Client: The target is the chaperone NapD from Thalassobaculum: MSAECHIASLLIQCRPTALEALAATIGAEPGVEVPITDPTGTLIAMLESPDQGTIADLAHRFTGLAGVLSCNLVFHGIDGEAGQPDPTALAGNGKAEGVDDERA

The starting nanobody is: DVQLVESGGGLVQPGGSLRLSCAASGRTSGITISGWFRQAPGKEREFVVAIFSNGSTADAVSLEGRFTISRDNAKNTVYLQINSLRPEDTAVYYCASPTFGRDSSGRLRKAGDYWGQGTLVTVSS

Computed backbone of the complex, before any changes:
């Protein structure tokens, strides 16, 4: 009903000295939150966007930031859960969780 | 609202193993990531390991893979297996689950950062 929402999580490794600046820069991006940081050089960013291309663009840009050692997509999904009107969260919307692991 | 309750801490010998649990209750449908953190007395809280909705995991590089996270979705419980315990692993271990949810207009929003009360792991020195 509502537009699809892509949700992604990025695991970002960085130099520890760059952590605070990176958390601030990355968290300032629209649609991006940085809920987890670790002073030894790990950040986890959560992104939401109406399309996958924006997520890919953000991941690419974050990889290029000073102090970033790596940026890996560790989760990507389409969130069909809406506050109330999400009747289109019908089964089969990208959910293939273990029911069809090797057989697929 | 989500409540997280850690358990499984205790006193262990160096070289031993321990399994911690983090049971979630309440509105858990918005949890897409669960993580473990620890804080030794007088030190900053540090990231240990996280697990994502798709089963992927990430751990702090400095911990050399001694910490393994797993999840039982049916029980809304996340586990932390700690192996080869060392005295420097002595800390209070916390689980945390930042969440997204949707407001009444359908917009995705950060619902909150949920943290447990912590469980103490003491490795004898």
């Amino acid at each position: 009903m509502s537009a699809e929402c892509h949700i992604a999580s990025l695991l970002i490794q960085c130099r520890p000295t760059a952590l605070e600046a990176l958390a601030a820069t990355i968290g300032a991006e629209p649609g991006v939150e940085v809920p987890i940081t670790d002073p030894t050089g790990t950040l986890i960013a959560m992104l939401e966007s109406p399309d996958q291309g924006t997520i890919a663009d953000l991941a690419h840009r974050f990889t290029g930031l000073a102090g970033v050692l790596s940026c890996n997509l560790v989760f990507h999904g389409i969130d069909g859960e809406a506050g109330q009107p999400d009747p289109t969260a019908l089964a089969g919307n990208g959910k293939a969780e273990g029911v069809d692991d090797e057989r697929a | 609202d989500v409540q997280l309750v850690e358990s499984g801490g205790g006193l262990v010998q160096p070289g031993g193993s321990l399994r911690l649990s983090c049971a979630a209750s309440g509105r858990t449908s918005g949890i897409t990531i669960s993580g473990w953190f620890r804080q030794a007395p007088g030190k900053e809280r540090e990231f240990v390991v996280a697990i994502f909705s798709n089963g992927s995991t990430a751990d702090a590089v400095s911990l050399e893979g001694r910490f393994t996270i797993s999840r039982d979705n049916a029980k809304n419980t996340v586990y932390l297996q700690i192996n080869s315990l060392r005295p420097e692993d002595t800390a209070v271990y916390y689980c945390a689950s930042p969440t997204f949810g949707r407001d009444s207009s359908g917009r995705l929003r950060k619902a909150g950062d949920y943290w447990g009360q912590g469980t103490l792991v003491t490795v004898s020195s």

Consultant: All the structures we discuss, and every judgment of whether binding rises, falls or holds steady, are computed rather than measured.

Client: Numbering sequentially along each chain, the first trial puts Ser56Arg in the nanobody's CDR2, and Leu108Ala and Asp113Glu in CDR3. What happens?

Consultant: The starting design cannot be placed reliably on NapD, so the old residues have no known partners. The variant is expected to be a weaker binder. Its placement is also uncertain, which leaves the decline unexplained.

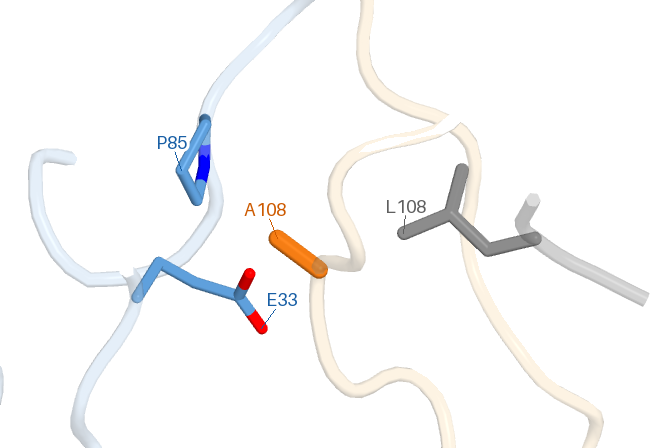
Leu108Ala near target Glu33 and Pro85, with the old binder overlaid on the new pose, the old side chain gray, the new one orange and target residues blue. Here and below, any dashes link polar atoms that lie close in one sampled model; the description keeps to bonds found in a majority of the models.

Client: What about Phe100Tyr, Leu108Gly and Lys110Tyr, all in the starting CDR3?

Consultant: Again the original contacts are unknown. This combination is expected to bind more weakly and is dropped. Both trials strip away the leucine at 108, but with other mutations present and no dependable structure, that loss cannot be singled out.

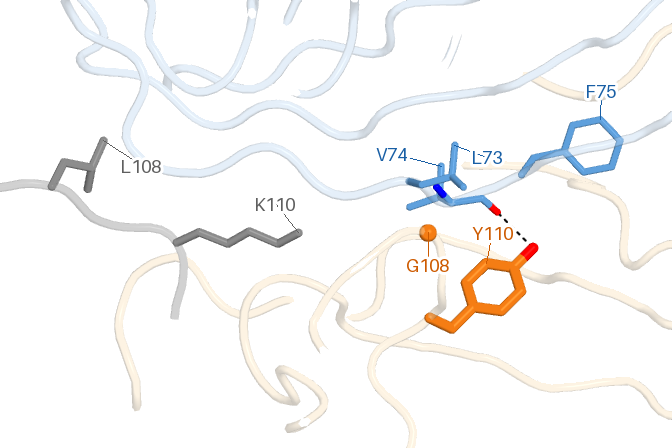
Leu108Gly and Lys110Tyr with target Leu73, Val74 and Phe75.

Client: And Ser56Gln alone, at that CDR2 serine with no known partner?

Consultant: Predicted binding is about the same. The longer polar side chain brings no well-defined binding mode, and we stay with the starting design.

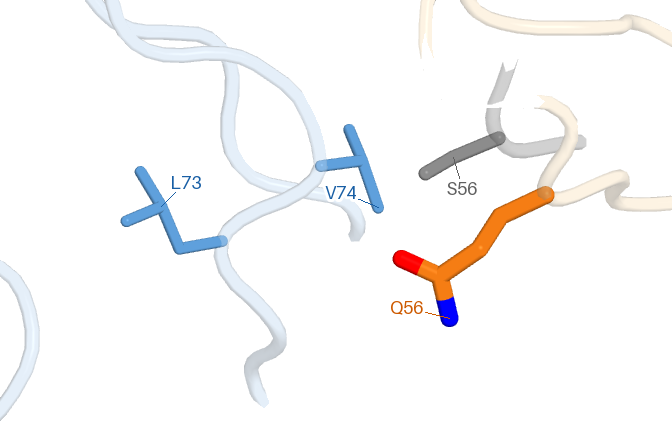
Ser56Gln with target Leu73 and Val74.

Client: Arg102Ile swaps a charge in CDR3 for a branched hydrocarbon. How does it fare?

Consultant: The arginine's contacts are unresolved at this stage. A weaker binder is expected, so arginine stays. Its positive charge may be useful, though neither structure is reliable enough to show how.

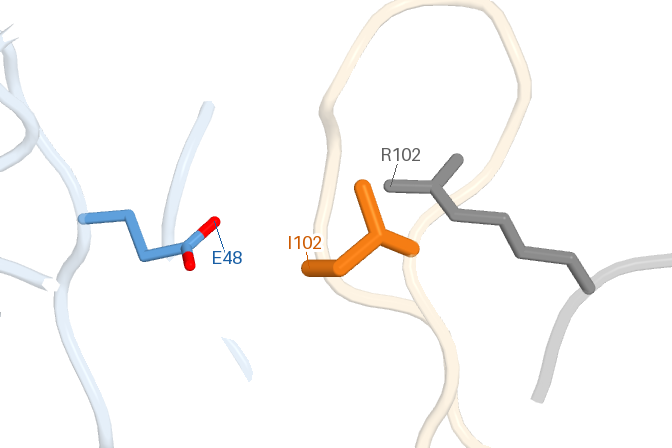
Arg102Ile with target Glu48.

Client: Ala58Ile enlarges a CDR2 residue whose surroundings are likewise uncertain. What is the verdict?

Consultant: It is expected to make a weaker binder. Isoleucine could be too bulky here, but there are no trustworthy contacts to test that idea. The start remains the best design so far.

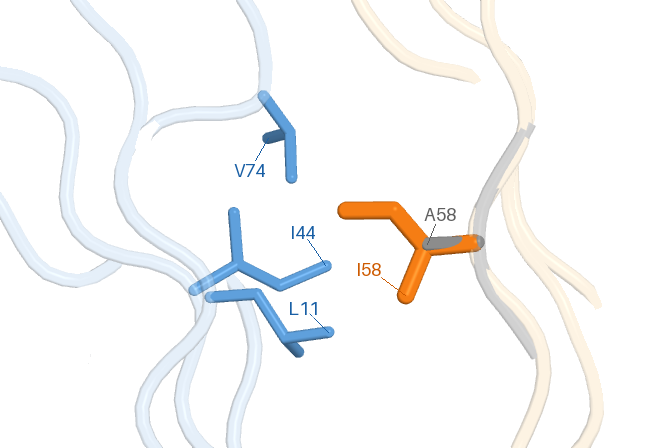
Ala58Ile with target Leu11, Ile44 and Val74.

Client: Suppose Ser56Asn in CDR2 comes with Gly101Ala in CDR3, neither old residue having an established contact.

Consultant: This pair is expected to give a stronger binder and becomes the best design so far. A credible pose emerges, with Asn56 hydrogen bonding to the backbone of target Val74. Asparagine's amide may reach that backbone at a better distance than glutamine's. Ala101 makes no lasting contact but could stiffen its loop, so the credit cannot be divided.

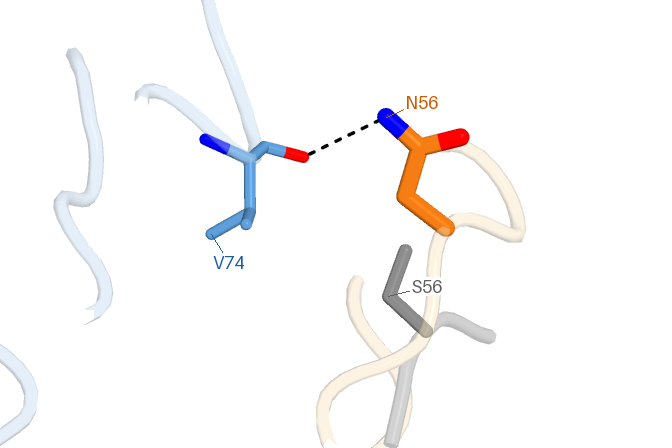
Ser56Asn with target Val74.

Client: On that design, what do Gly30Ser in CDR1 and Phe52Tyr and Asn54His in CDR2 do?

Consultant: Beforehand, Gly30 grazes target Thr88, Phe52 rests against target Ser9, Ile44, Val74 and Phe75, and Asn54 also meets Phe75. The variant is expected to be a stronger binder, and all three mutations carry forward.

Tyr52 hydrogen bonds to target Ser9 while packing against it and Val74. His54 lies against target Phe75 and Leu90, and Ser30 has no stable partner. The nanobody also shifts, bringing its framework Glu44 and Glu46 against target Pro39 and Thr40, respectively. Tyrosine plausibly suits a patch that mixes hydrophobic groups with a serine hydroxyl, though its effect is not isolated.

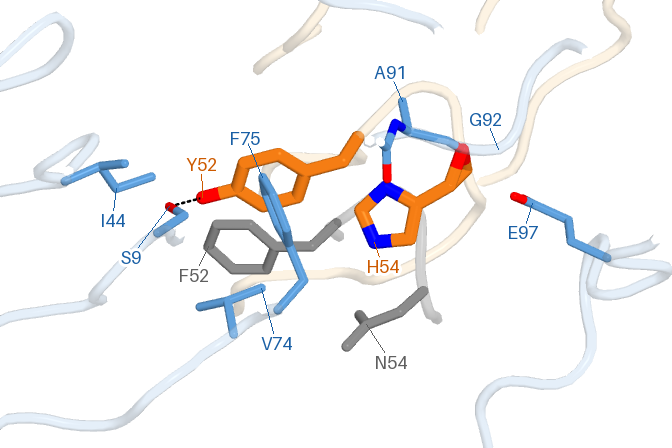
Phe52Tyr and Asn54His with target Ser9, Ile44, Val74, Phe75 and Leu90.

Client: Next is Thr32Phe in CDR1, where the threonine only brushes target Met46.

Consultant: A stronger binder is expected, making this the best design so far. Phe32 nestles among target Met46, Phe75, Pro85, Asp86 and Pro87, and the pose adjusts so that binder Leu108 also reaches Pro87. This mutation acts alone, so the gain belongs to it. The ring probably fills a largely nonpolar space between the target's strands and its proline-containing loop that threonine leaves open.

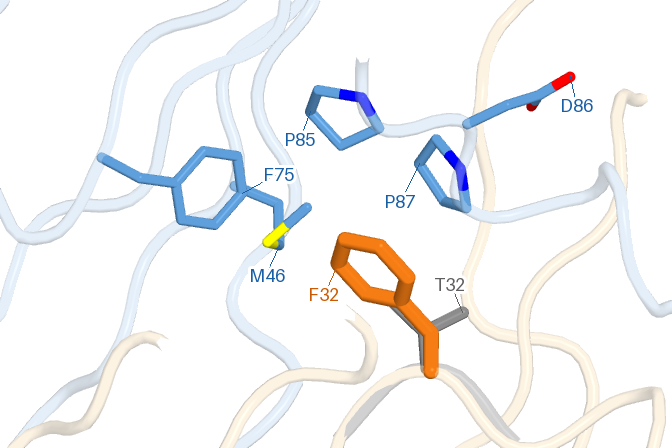
Thr32Phe with target Met46, Phe75, Pro85, Asp86 and Pro87.

Client: How about Pro98Trp, Arg109Lys and Lys110Val together in CDR3?

Consultant: Pro98 sits against target Pro35 and Ile36, and Arg109 forms a salt bridge with target Glu33. Lys110 packs against Glu33 and Pro35, bonding to Glu33 through its own backbone and to the backbone of Pro35.

The trio is expected to bind more strongly and is kept. Trp98 preserves the packing and adds a hydrogen bond to the backbone of target Pro35. Val110 retains its packing and backbone bond to Glu33 but loses the bond to Pro35, while Lys109 only skims Glu33. Tryptophan's broad ring and NH donor may more than repay the lost salt bridge.

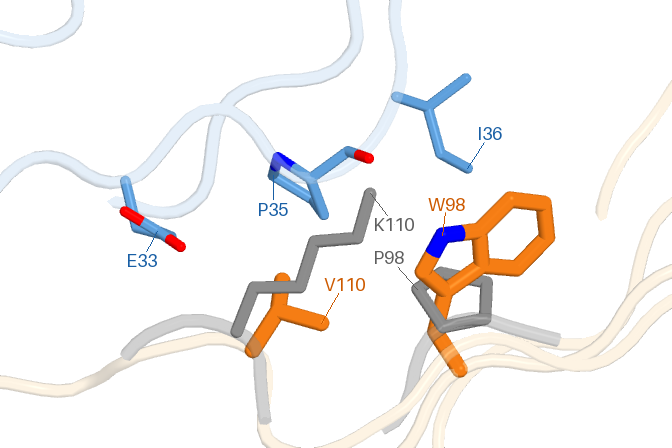
Lys110Val and Pro98Trp with target Glu33, Pro35 and Ile36.

Client: Then Ser29Ala, Tyr52Phe and Leu108Tyr, one in each CDR?

Consultant: Ser29 lies against target Ala91, Tyr52 bonds to target Ser9 and covers Val74 and Phe75, and Leu108 touches target Pro87. The result is expected to be a much weaker binder and is discarded.

Ala29 loses its contact, and Phe52 packs against target Ser9, Ile44 and Val74 without the hydrogen bond. Tyr108 meets target Ile7 and bonds through its backbone to target Glu48. As the pose moves, binder Phe32 leaves target Asp86, binder Phe100 leaves target Pro87, and binder Val110 loses its bond to target Glu33. The new contacts apparently cannot offset such widespread losses.

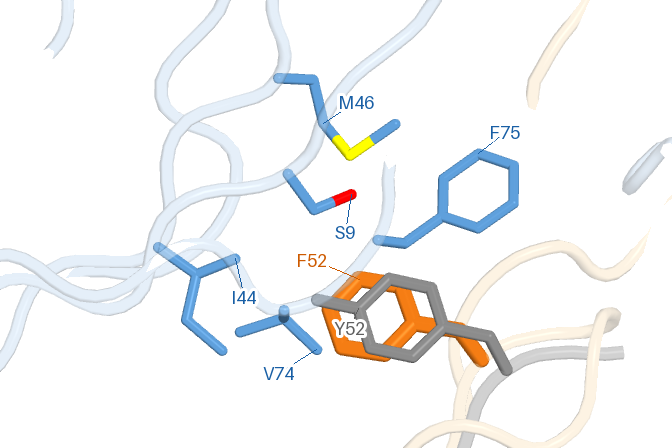
Tyr52Phe with target Ser9, Ile44, Met46, Val74 and Phe75.

Client: What of Thr28Met and Ser30Phe in CDR1, with Arg102Asn in CDR3?

Consultant: In the best design so far, Thr28 has no steady partner, Ser30 lightly touches target Ala89 and Leu90, and Arg102 forms a salt bridge with target Glu48. These mutations are expected to weaken binding greatly.

Met28 merely grazes target Gly94, and the neutral Asn102 loses the salt bridge. Phe30 settles on target Pro87 while, in a shifted pose, binder Phe32 loses target Phe75, Asp86 and Pro87. The two rings may compete for one surface. Losing the charge may also matter, consistent with Arg102Ile.

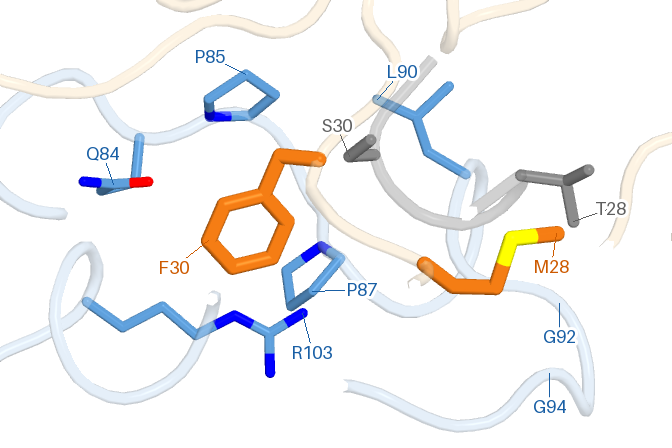
Ser30Phe and Thr28Met with target Pro85, Pro87, Leu90 and Gly94.

Client: Take Arg27Tyr, Ser29Met and Phe32His, all in CDR1. Arg27 brushes target Asn93, Ser29 meets target Ala91, and Phe32 occupies the patch around target Met46 and Pro87.

Consultant: The expectation is a far weaker binder, which can no longer be placed reliably. Histidine may be too polar for that patch, or methionine too large at 29, but no contacts are available to decide.

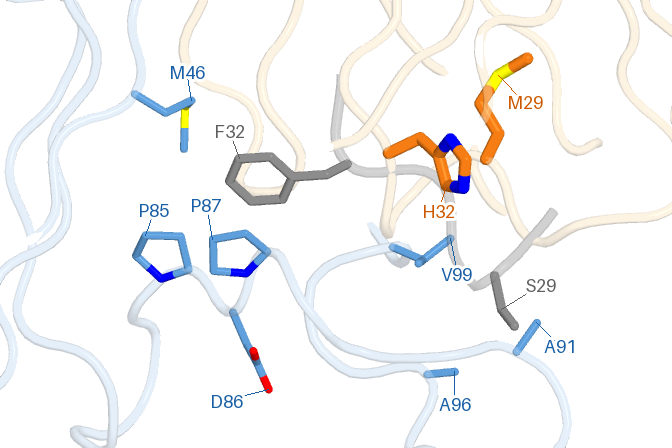
Phe32His and Ser29Met, overlaid on the earlier pose, with target Met46, Pro85, Asp86, Pro87 and Ala91.

Client: What if Phe32Thr, Trp98Pro and Val110Lys restore three original residues?

Consultant: Phe32 holds that same patch, Trp98 grips target Pro35 and Ile36, and Val110 engages target Glu33 and Pro35. The reversion is expected to be a weaker binder.

Thr32 reaches only target Pro87. Pro98 keeps the packing but has no NH to donate, and Lys110 retains the backbone bond to Glu33 and contact with Pro35. The pose shifts: binder Ile33 gains target Pro35 and Met46, binder Tyr52 gains Met46, and binder Phe100 loses target Pro87. That rearrangement seemingly fails to replace the two aromatic side chains.

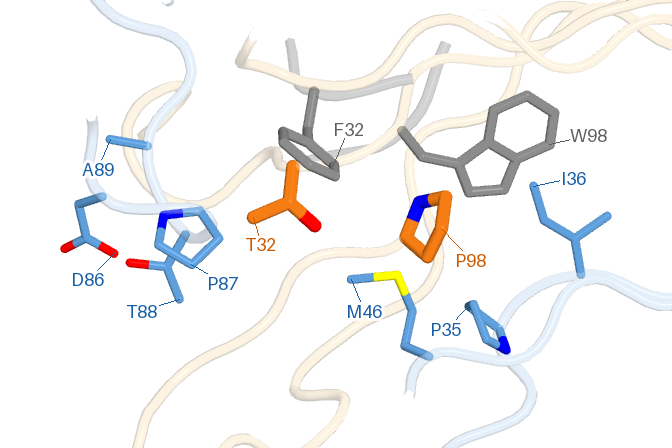
Phe32Thr and Trp98Pro with target Pro35, Ile36, Met46, Asp86 and Pro87.

Client: And Arg27Val and Ser29Ile with Asn56Trp?

Consultant: The CDR1 pair sits by target Asn93 and Ala91, while Asn56 bonds to the backbone of target Val74 and leans on Phe75. This variant is expected to be a much weaker binder, and its position on NapD is uncertain. Tryptophan may not fit where the compact amide does, though the CDR1 mutations could be responsible.

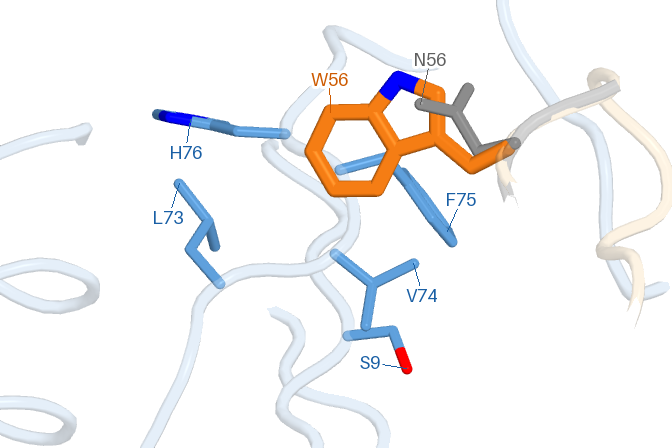
Asn56Trp, overlaid on the earlier pose, with target Ser9, Val74 and Phe75.

Client: How do Arg27Met, Ser29Ile and Val110Tyr compare with the best design so far?

Consultant: They alter the same CDR1 pair, plus the valine against target Glu33 and Pro35. Binding is expected to be far weaker, with no dependable pose. Every trial replacing Ser29 fares poorly, even with small alanine, so serine itself may matter, but it is never changed alone.

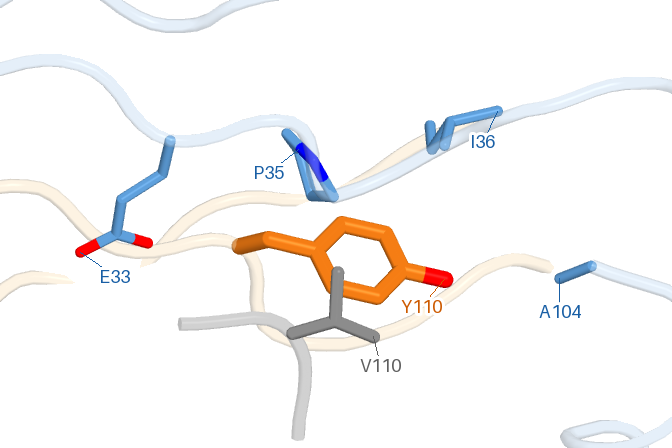
Val110Tyr with target Glu33, Pro35 and Ile36.

Client: What about Trp98Ser by itself, replacing the ring that covers target Pro35 and Ile36 and bonds to Pro35's backbone?

Consultant: That is expected to produce a much weaker binder, again without a reliable placement. Serine can donate a hydrogen bond but offers little nonpolar surface. Since proline also packs here in designs that keep a pose, hydrophobic coverage seems important.

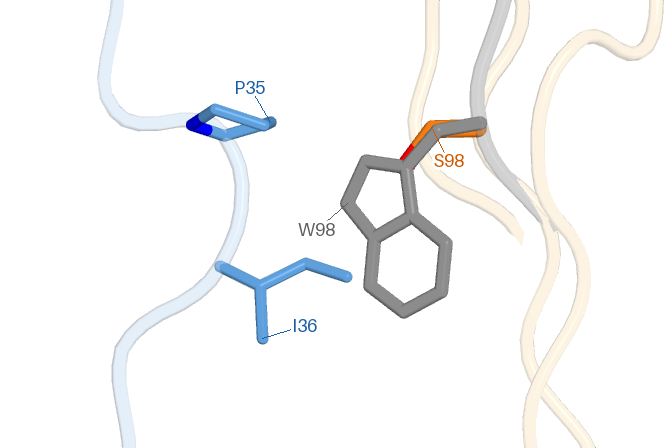
Trp98Ser, overlaid on the earlier pose, with target Pro35 and Ile36.

Client: With those trials done, which design is best overall?

Consultant: The one carrying Gly30Ser, Thr32Phe, Phe52Tyr, Asn54His, Ser56Asn, Pro98Trp, Gly101Ala, Arg109Lys and Lys110Val. It is expected to be a far stronger binder than the start, with moderate confidence in its modelled interface.

Its sequence is: DVQLVESGGGLVQPGGSLRLSCAASGRTSSIFISGWFRQAPGKEREFVVAIYSHGNTADAVSLEGRFTISRDNAKNTVYLQINSLRPEDTAVYYCASWTFARDSSGRLKVAGDYWGQGTLVTVSS

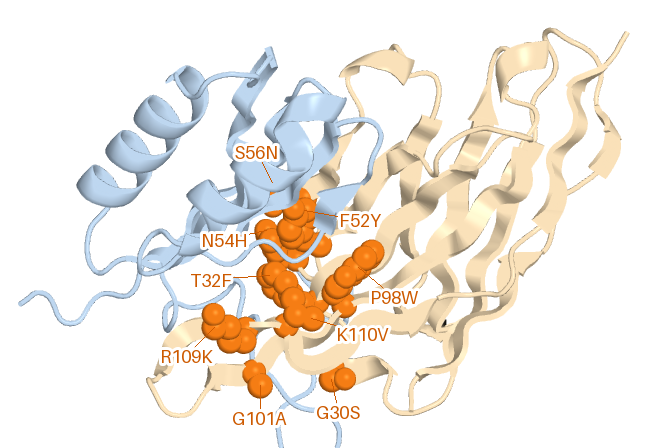
The whole final complex, with the target pale blue, the binder pale orange and side chains that differ from the start as orange spheres.

Client: So what does NapD want from a binder?

Consultant: The predictions favor large hydrophobic rings at binder positions 32 and 98, where single mutations give the clearest evidence. Phe32 spans target Met46, Phe75 and the Pro85 to Pro87 loop, while Trp98 covers target Pro35 and Ile36. Binder Phe100 and Leu108 add nonpolar packing at target Pro87, and framework Phe37 and Phe47 meet target Ile36 and Ile44, respectively.

Around that core, they favor well-matched polar groups: binder Tyr52 for target Ser9, binder Asn56 for the backbone of target Val74, and a positive Arg102 opposite target Glu48. Binder Val110 supplies compact packing and a backbone bond at target Glu33.

They argue against shrinking the rings at binder positions 32 and 98, removing the charge at 102, or enlarging Ala58, which ends up against target Val74. More tentatively, since these mutations come in groups, avoid replacing Ser29 or adding bulky rings at 30, 56, 108 or 110.